# Reading a nanobody interface, one substitution at a time

A phenylalanine sits at the end of a helix, flanked by two glutamates: a hydrophobic ring in acidic surroundings. It is the landmark of our site on a Zetaproteobacteria protein annotated as helix-turn-helix, Fis-type. The binder is a 113-residue nanobody.

Target sequence: MKRILVIEDQTSIREIVSDLLREFELADTVAEADSIEQARQLLADACWDAIITDMSLSDGNILDLIESMQLQGYAFPPILLMSGFLYGESELRARKTGIRHILSKPFVPSKLIDCVQLMLESGRHAK

Starting nanobody: DVQLQASGGGSVQAGGSLRLSCVASQNISDLAMFGWYRQVPGSQRERVALIADDRILYAGSVEGRFTISRDNAKNSIYLQMNNLKPEDSAVYYCRAKLRRVYWGQGTQVTVSS

In silico complex, binder last:
């Protein structure tokens, strides 16, 4: 059973991502967060097989949350980072947290589906 | 609001073919997801075929017999149904995900043995 967390403050983007995950059978459970604070709560309360997140949300940058939780010993599942502006230091920072999957915004549905399938298969290859 | 008009249903003998059409009232985009679903009375609506960009998913029971396609110039989604079986009899609904989910009114397909 695949549990995926979608973190995105723009309602239309969040809903299309969630619908694609459900309808193409990429996830059995999809939860949504529209802010870093909501994401923090969901990450604390449950385990996830993958996270799909925007880089910038209305209440901050997701990398701040990821870094702080990693310092506290949290082991993140695979993360797909959606970003329209990934330059220099931000790109290096994302890579240092262990993020291997980046999707440029704007994106078409097929690229999201491909990224998610690759991301979930990579996790399975670790046994 | 987007309106979806489904058509092309009818009665056909087993082994026959039908082509369903779904016309949207507004311009559709590559970011939209479209599908065909079907329902028999007393059952849940089941997914038959999906298309999102160039990705297509079919229900196992129709794979190889049904083909979903889209024509953006006509704002239309199609379902070509070949080698129809009595168990394909249902009301067929088109679905679009744009800003929100929209459903067509349904078109009846009846396949007699």
């Amino acid at each position: 059973m695949k549990r995926i967390l979608v973190i995105e403050d723009q309602t239309s983007i969040r809903e299309i991502v969630s619908d694609l995950l459900r309808e193409f059978e990429l996830a059995d459970t999809v939860a949504e967060a529209d802010s870093i604070e909501q994401a923090r709560q969901l990450l604390a309360d449950a385990c996830w097989d993958a996270i799909i997140t925007d880089m910038s949300l209305s209440d901050g940058n997701i990398l701040d949350l990821i870094e702080s939780m990693q310092l506290q010993g949290y082991a993140f599942p695979p993360i797909l980072l959606m970003s329209g502006f990934l330059y220099g230091e931000s790109e290096l920072r994302a890579r240092k947290t262990g993020i291997r999957h980046i999707l440029s915004k704007p994106f078409v549905p097929s690229k999201l589906i491909d990224c998610v399938q690759l991301m979930l298969e990579s996790g399975r290859h670790a046994k | 609001d987007v309106q979806l008009q489904a058509s092309g249903g009818g009665s056909v003998q087993a082994g026959g073919s039908l082509r369903l059409s779904c016309v949207a009232s507004q311009n559709i985009s590559d970011l939209a997801m479209f599908g065909w679903y079907r329902q028999v009375p007393g059952s849940q609506r089941e997914r038959v075929a999906l298309i999102a960009d160039d990705r297509i998913l079919y229900a196992g029971s129709v794979e190889g017999r049904f083909t979903i396609s889209r024509d953006n110039a006509k704002n239309s989604i199609y379902l070509q149904m070949n080698n129809l079986k009595p168990e394909d009899s249902a009301v067929y609904y088109c679905r679009a995900k744009l800003r929100r989910v929209y459903w067509g009114q349904g078109t009846q397909v009846t396949v007699s043995s």

All structures and outcomes here are model predictions, untested by experiment. Numbering runs sequentially along each chain rather than by an antibody scheme.

The target's ring, F24, initially meets binder residues M33 in CDR1 and L50, A52, R55 and L57 in CDR2. The binder's framework engages target E23 and E25, while CDR3 reaches target E15, I16 and D19. Every substitution is in the binder, and each mutant is compared with the working design, the best so far.

## 1. L50Q and R95K

In a word, the prediction for L50Q with R95K is worse. Q50 keeps leucine's contacts with target E23 and F24 and adds a hydrogen bond to E23, but binder R47 loses its bond to that residue's backbone. In CDR3, K95 pairs with target E23 instead of D19, which binder K97 takes over. A new hydrogen bond does not guarantee a gain, and we keep the starting design.

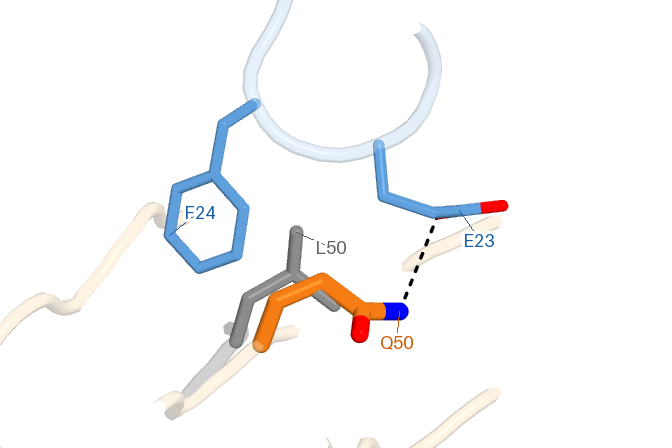
L50Q beside target E23 and F24, with the old side chain gray, the new one orange and target residues blue. Here and below, any dashes link polar atoms that lie close in one sampled model; the discussion ignores those that don't recur across predictions.

## 2. L57I and K97F

If L57I and K97F are made, binding is likely to be poorer. I57 still touches target F24 and adds E25. F97 keeps only target D19, giving up lysine's contact with I16 and salt bridge to E15, while binder M33 and R55 also lose contacts. The two effects cannot be separated, and neither substitution is kept.

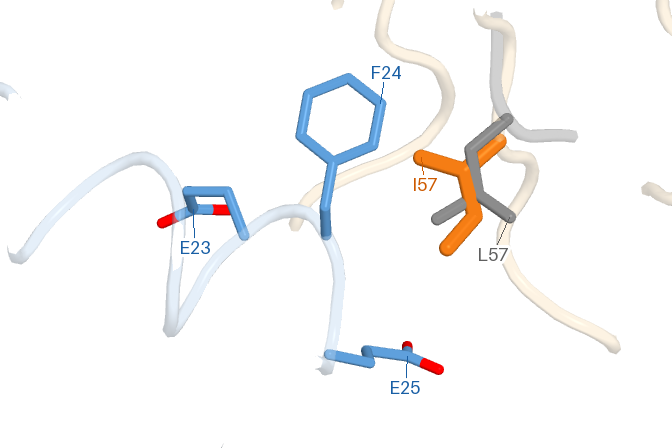
L57I with target E23, F24 and E25.

## 3. L50E and R55K

Applied to the working design, L50E with R55K is predicted to disfavor binding strongly. The mutant cannot be placed reliably on the target, so there are no new contacts to read. Repulsion is a plausible cause, since glutamate replaces a leucine lying against target E23. We discard the pair.

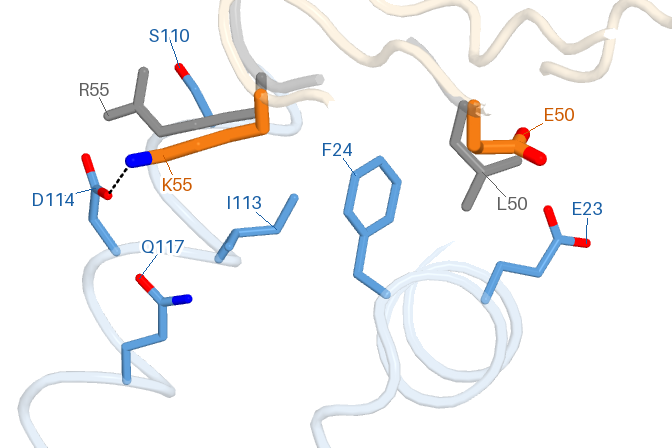
R55K and L50E with target E23, F24, S110, I113 and D114.

## 4. A32V

Against this target, A32V makes for a better predicted binder. Alanine at this CDR1 position has no consistent contact, whereas valine reaches target I16 and L20. The added hydrophobic packing apparently outweighs the loss of binder K97's salt bridge to target E15. V32 enters the working design.

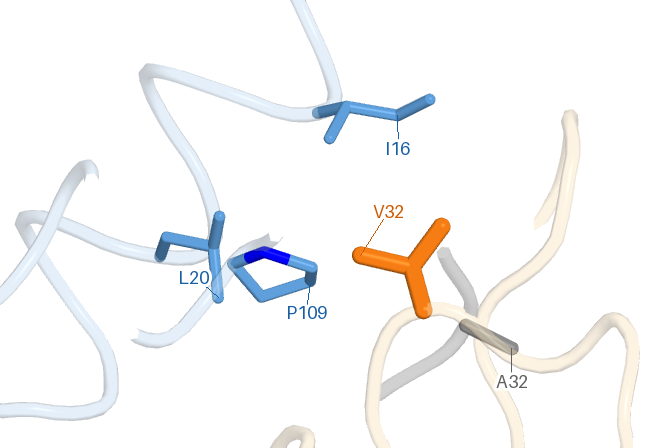
A32V with target I16, L20 and P109.

## 5. I51L and R95P

Predicted binding after I51L and R95P falls below that of the working design. Position 51 only grazes target F24 with either side chain. Proline gives up arginine's salt bridge to target D19 and its contact with E23, making it the likelier culprit, though the pair cannot prove that. Both are dropped.

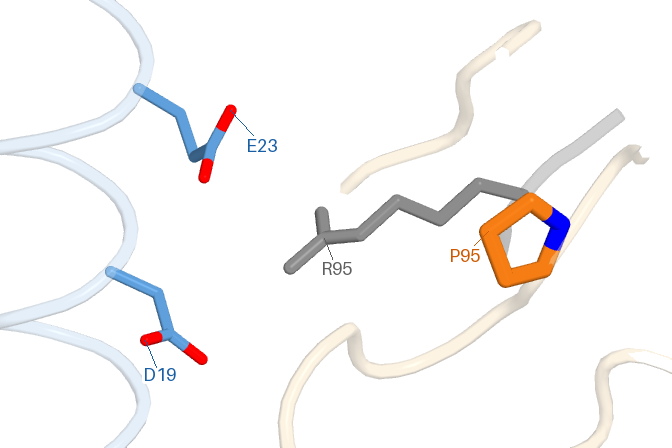
R95P with target D19 and E23.

## 6. K97Y

The one-word forecast for K97Y is worse. Tyrosine touches target I16 and D19 just as lysine does, so the contacts offer little explanation. A rigid ring may fit here less well than a flexible chain. K97 stays.

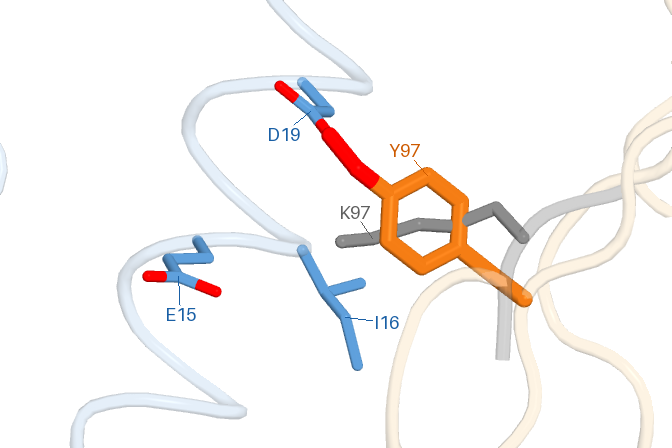
K97Y with target E15, I16 and D19.

## 7. D53V

With D53V, binding is likely to be much poorer. In CDR2, aspartate lies against target V108, P109 and S110 and hydrogen-bonds to S110. Valine cannot make that bond and retains only P109. This suggests that the position needs a polar partner for the serine, and we keep D53.

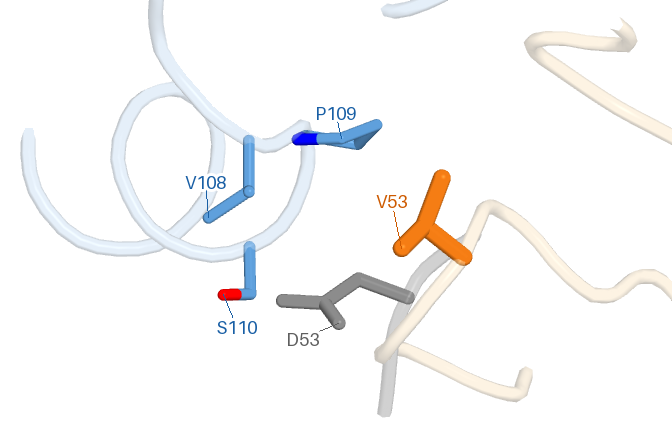
D53V with target V108, P109 and S110.

## 8. D54N

Applied to the working design, D54N is predicted to be roughly neutral for binding. Asparagine turns a glancing contact with target S110 into a hydrogen bond, while neighboring binder D53 loses touch with target P109. The gain and loss may cancel, and the substitution is not adopted.

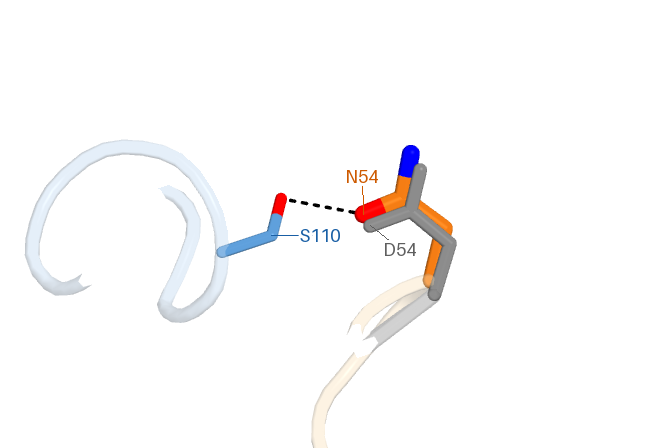
D54N with target S110.

## 9. L50N and R55K

L50N with R55K makes for a better binder in the model. N50 stays against target F24 and hydrogen-bonds to the backbone of E23, a bond that binder R47 gives up. K55 preserves arginine's packing on target F24, S110 and I113 and its salt bridge to D114. Both join the working design, with the credit undivided. Since lysine is acceptable here, suspicion for mutant 3 falls mainly on E50.

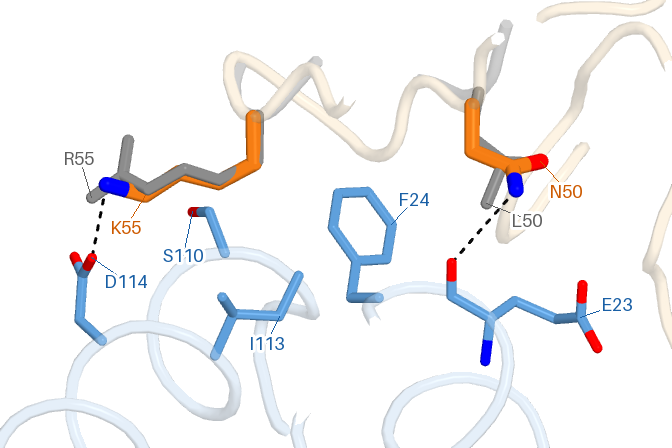
R55K and L50N with target E23, F24, S110, I113 and D114.

## 10. D53F and L98F

Binding after D53F and L98F is expected to be far weaker than that of the working design. No dependable complex emerges. Phenylalanine lacks the carboxylate with which D53 now bonds to both the backbone and side chain of target S110. L98 only skims target I16, but a larger residue there could also contribute. Neither is kept.

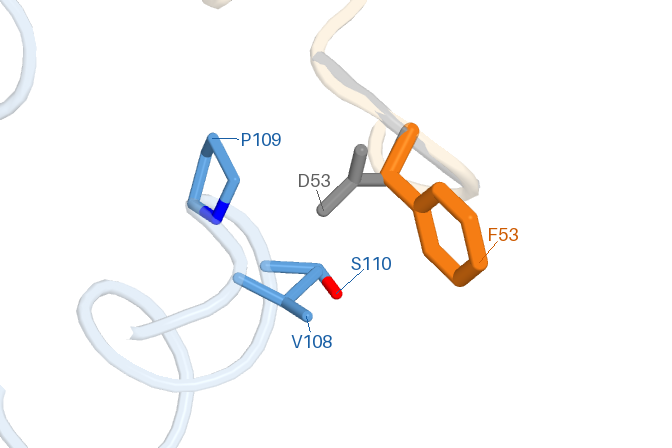
D53F with target V108, P109 and S110.

## 11. M33N

Summed up in a word, M33N is predicted to be neutral. Methionine spreads across target D19, L20, E23 and F24, while the shorter asparagine keeps L20 and hydrogen-bonds to D19. The polar bond seems to compensate for the lost packing without improving on it, so M33 remains.

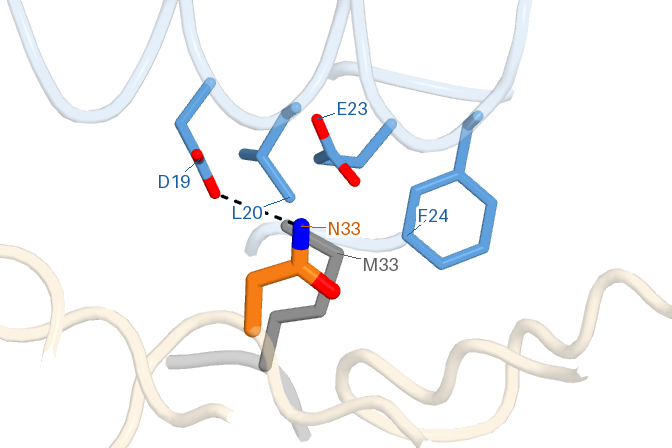
M33N with target D19, L20, E23 and F24.

## 12. N50L and D53E

If N50L and D53E are made, binding is likely to be poorer. Restoring leucine hands the bond with target E23's backbone back to binder R47. E53 retains the charge and the bond to target S110's backbone, and touches V108, but loses the bond to the serine side chain. The extra length may spoil the geometry, although leucine could share the blame. The working design stands.

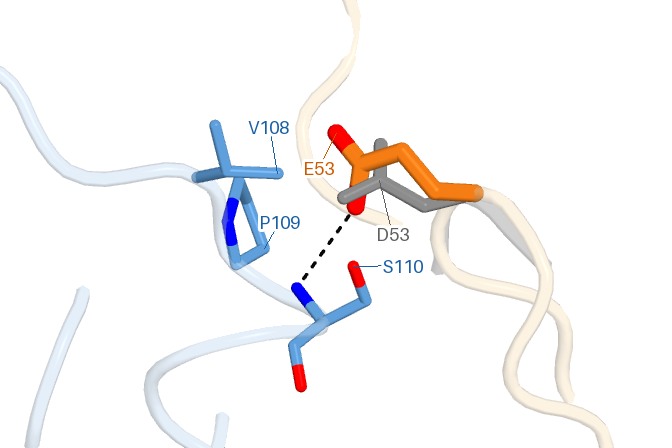
D53E with target V108, P109 and S110.

## 13. V32L and I51L

Together, V32L and I51L are predicted to disfavor binding. V32 rests on target I16, L20 and P109, yet the larger leucine touches only I16. Position 51 remains marginal to target F24. Valine's compact shape may matter, but I51L is never tried alone, so this is tentative. Both are set aside.

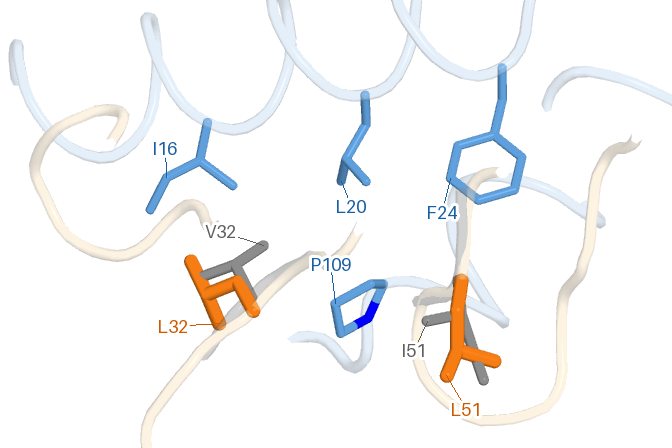
V32L and I51L with target I16, L20, F24 and P109.

## 14. D53W

Against this target, D53W makes for a far worse predicted binder. Tryptophan touches target V108 and S110 but loses P109 and aspartate's hydrogen bonds. Binder D54 picks up a bond to S110, evidently without making up the loss. As with valine, hydrophobic contact seems a poor replacement, and D53 stays.

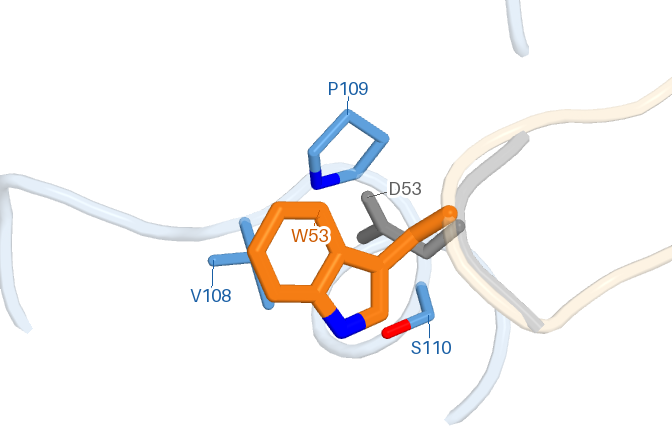
D53W with target V108, P109 and S110.

## 15. N50F

Modelled binding after N50F is far below that of the working design. The ring contacts target E23 and F24 but cannot make asparagine's backbone bond. Leucine also lacks that bond and fares better, so bulk is the likelier problem. Consistent with crowding, binder V32 loses target L20, and binder M33 loses E23 and F24. We keep N50.

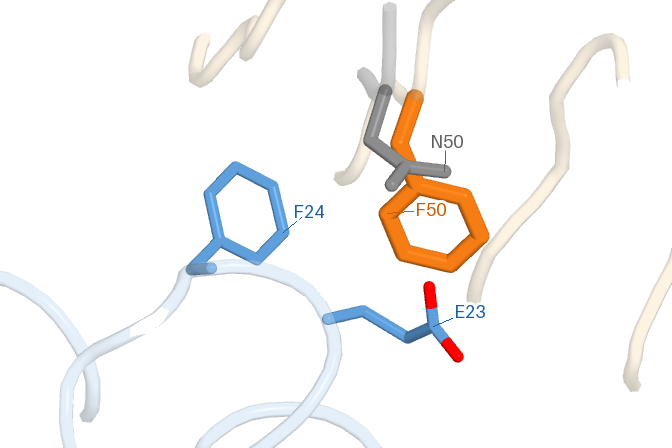
N50F with target E23 and F24.

## 16. K97L

For K97L, the prediction in a word is better. Leucine touches the same target residues, I16 and D19, so the contacts alone do not explain the gain. Lysine has no salt bridge in this working design, and an aliphatic side chain may suit I16 better than an unpaired charge does. L97 is carried forward.

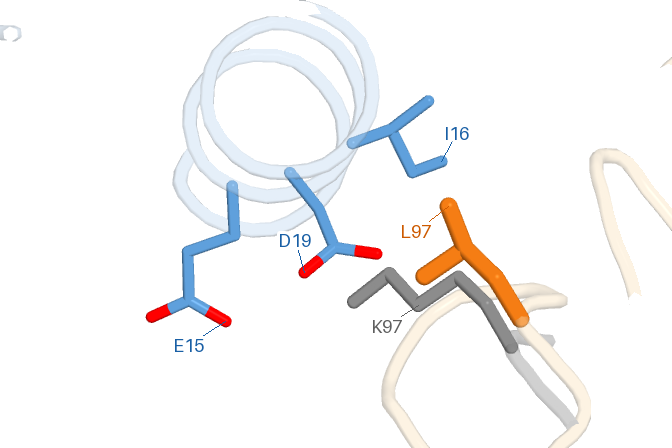
K97L with target E15, I16 and D19.

## 17. N50L and L57K

With N50L and L57K, binding is likely to be comparable. L50 trades the bond to target E23's backbone for packing, and K57 retains leucine's contacts with F24 and E25 without forming a salt bridge. Either both changes matter little or they offset each other. The working design is unchanged.

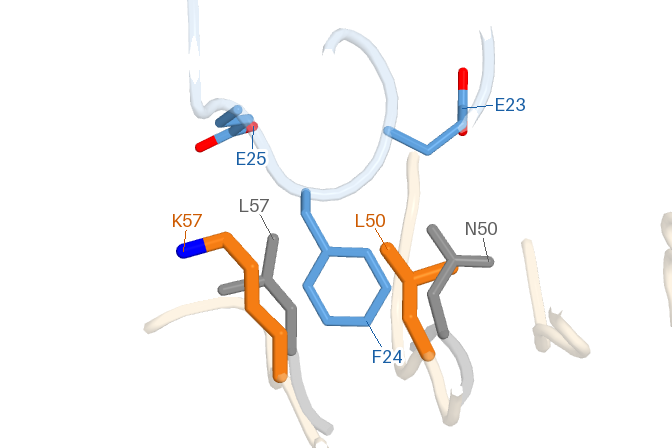
L57K and N50L with target E23, F24 and E25.

## 18. R95Y

Applied to the working design, R95Y is predicted to disfavor binding sharply. Tyrosine hydrogen-bonds to target E23, but arginine's salt bridge to D19 disappears, as does binder L97's contact with D19. This single substitution is our clearest evidence that the charge pair matters. R95 is retained.

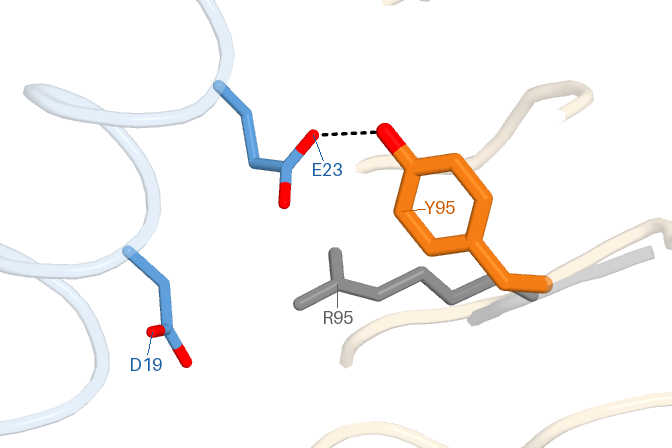
R95Y with target D19 and E23.

## 19. L31F and L97R

L31F with L97R makes for a better predicted binder. R97 keeps the packing on target I16 and D19 and adds a salt bridge to D19, while binder R99 gains contact with target S12. Position 31, in CDR1, has no consistent target contact before or after. Arginine offers the more visible explanation, but an indirect effect of F31 remains possible. Both are kept.

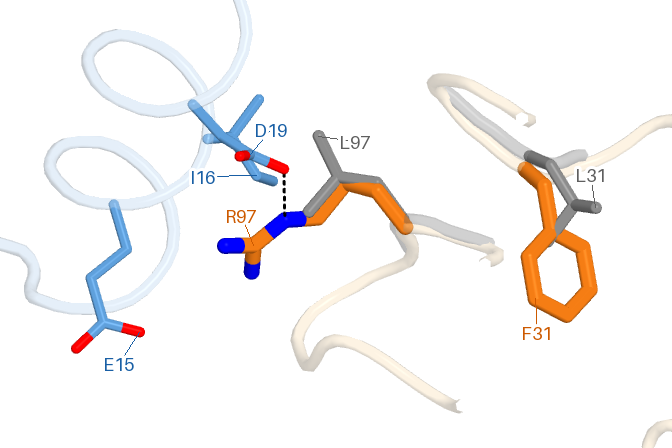
L97R and L31F with target E15, I16 and D19.

## What the target wants

Mutant 19 is the best design overall, carrying L31F, A32V, L50N, R55K and K97R relative to the start. Its predicted binding is far better than the starting nanobody's, and its interface is modelled with confidence.

Final nanobody: DVQLQASGGGSVQAGGSLRLSCVASQNISDFVMFGWYRQVPGSQRERVANIADDKILYAGSVEGRFTISRDNAKNSIYLQMNNLKPEDSAVYYCRARLRRVYWGQGTQVTVSS

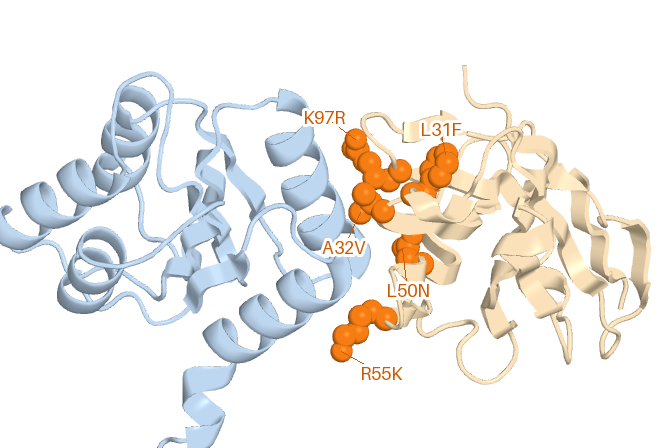
The final complex, with the target pale blue, the binder pale orange and side chains that differ from the start shown as orange spheres.

The predictions favor a binder that surrounds the target's hydrophobic residues and pairs with the acids beside them. Valine at binder position 32 suits target I16, L20 and P109. Binder M33, N50, A52, K55 and L57 enclose target F24, with asparagine also tolerated at 33 and leucine workable at 50.

Around this core, the predictions favor aspartate at binder position 53 for target S110, arginine at 95 for target D19, and a positive charge at 55 for target D114. Binder position 97 does well with leucine or, alongside F31, arginine. Framework Y37 and R47 engage target E23, and R47 also pairs with E25, though neither binder residue is varied here.

The predictions argue against hydrophobic replacements at binder position 53, an acid or bulky ring at 50, aromatics at 97, and giving up arginine at 95.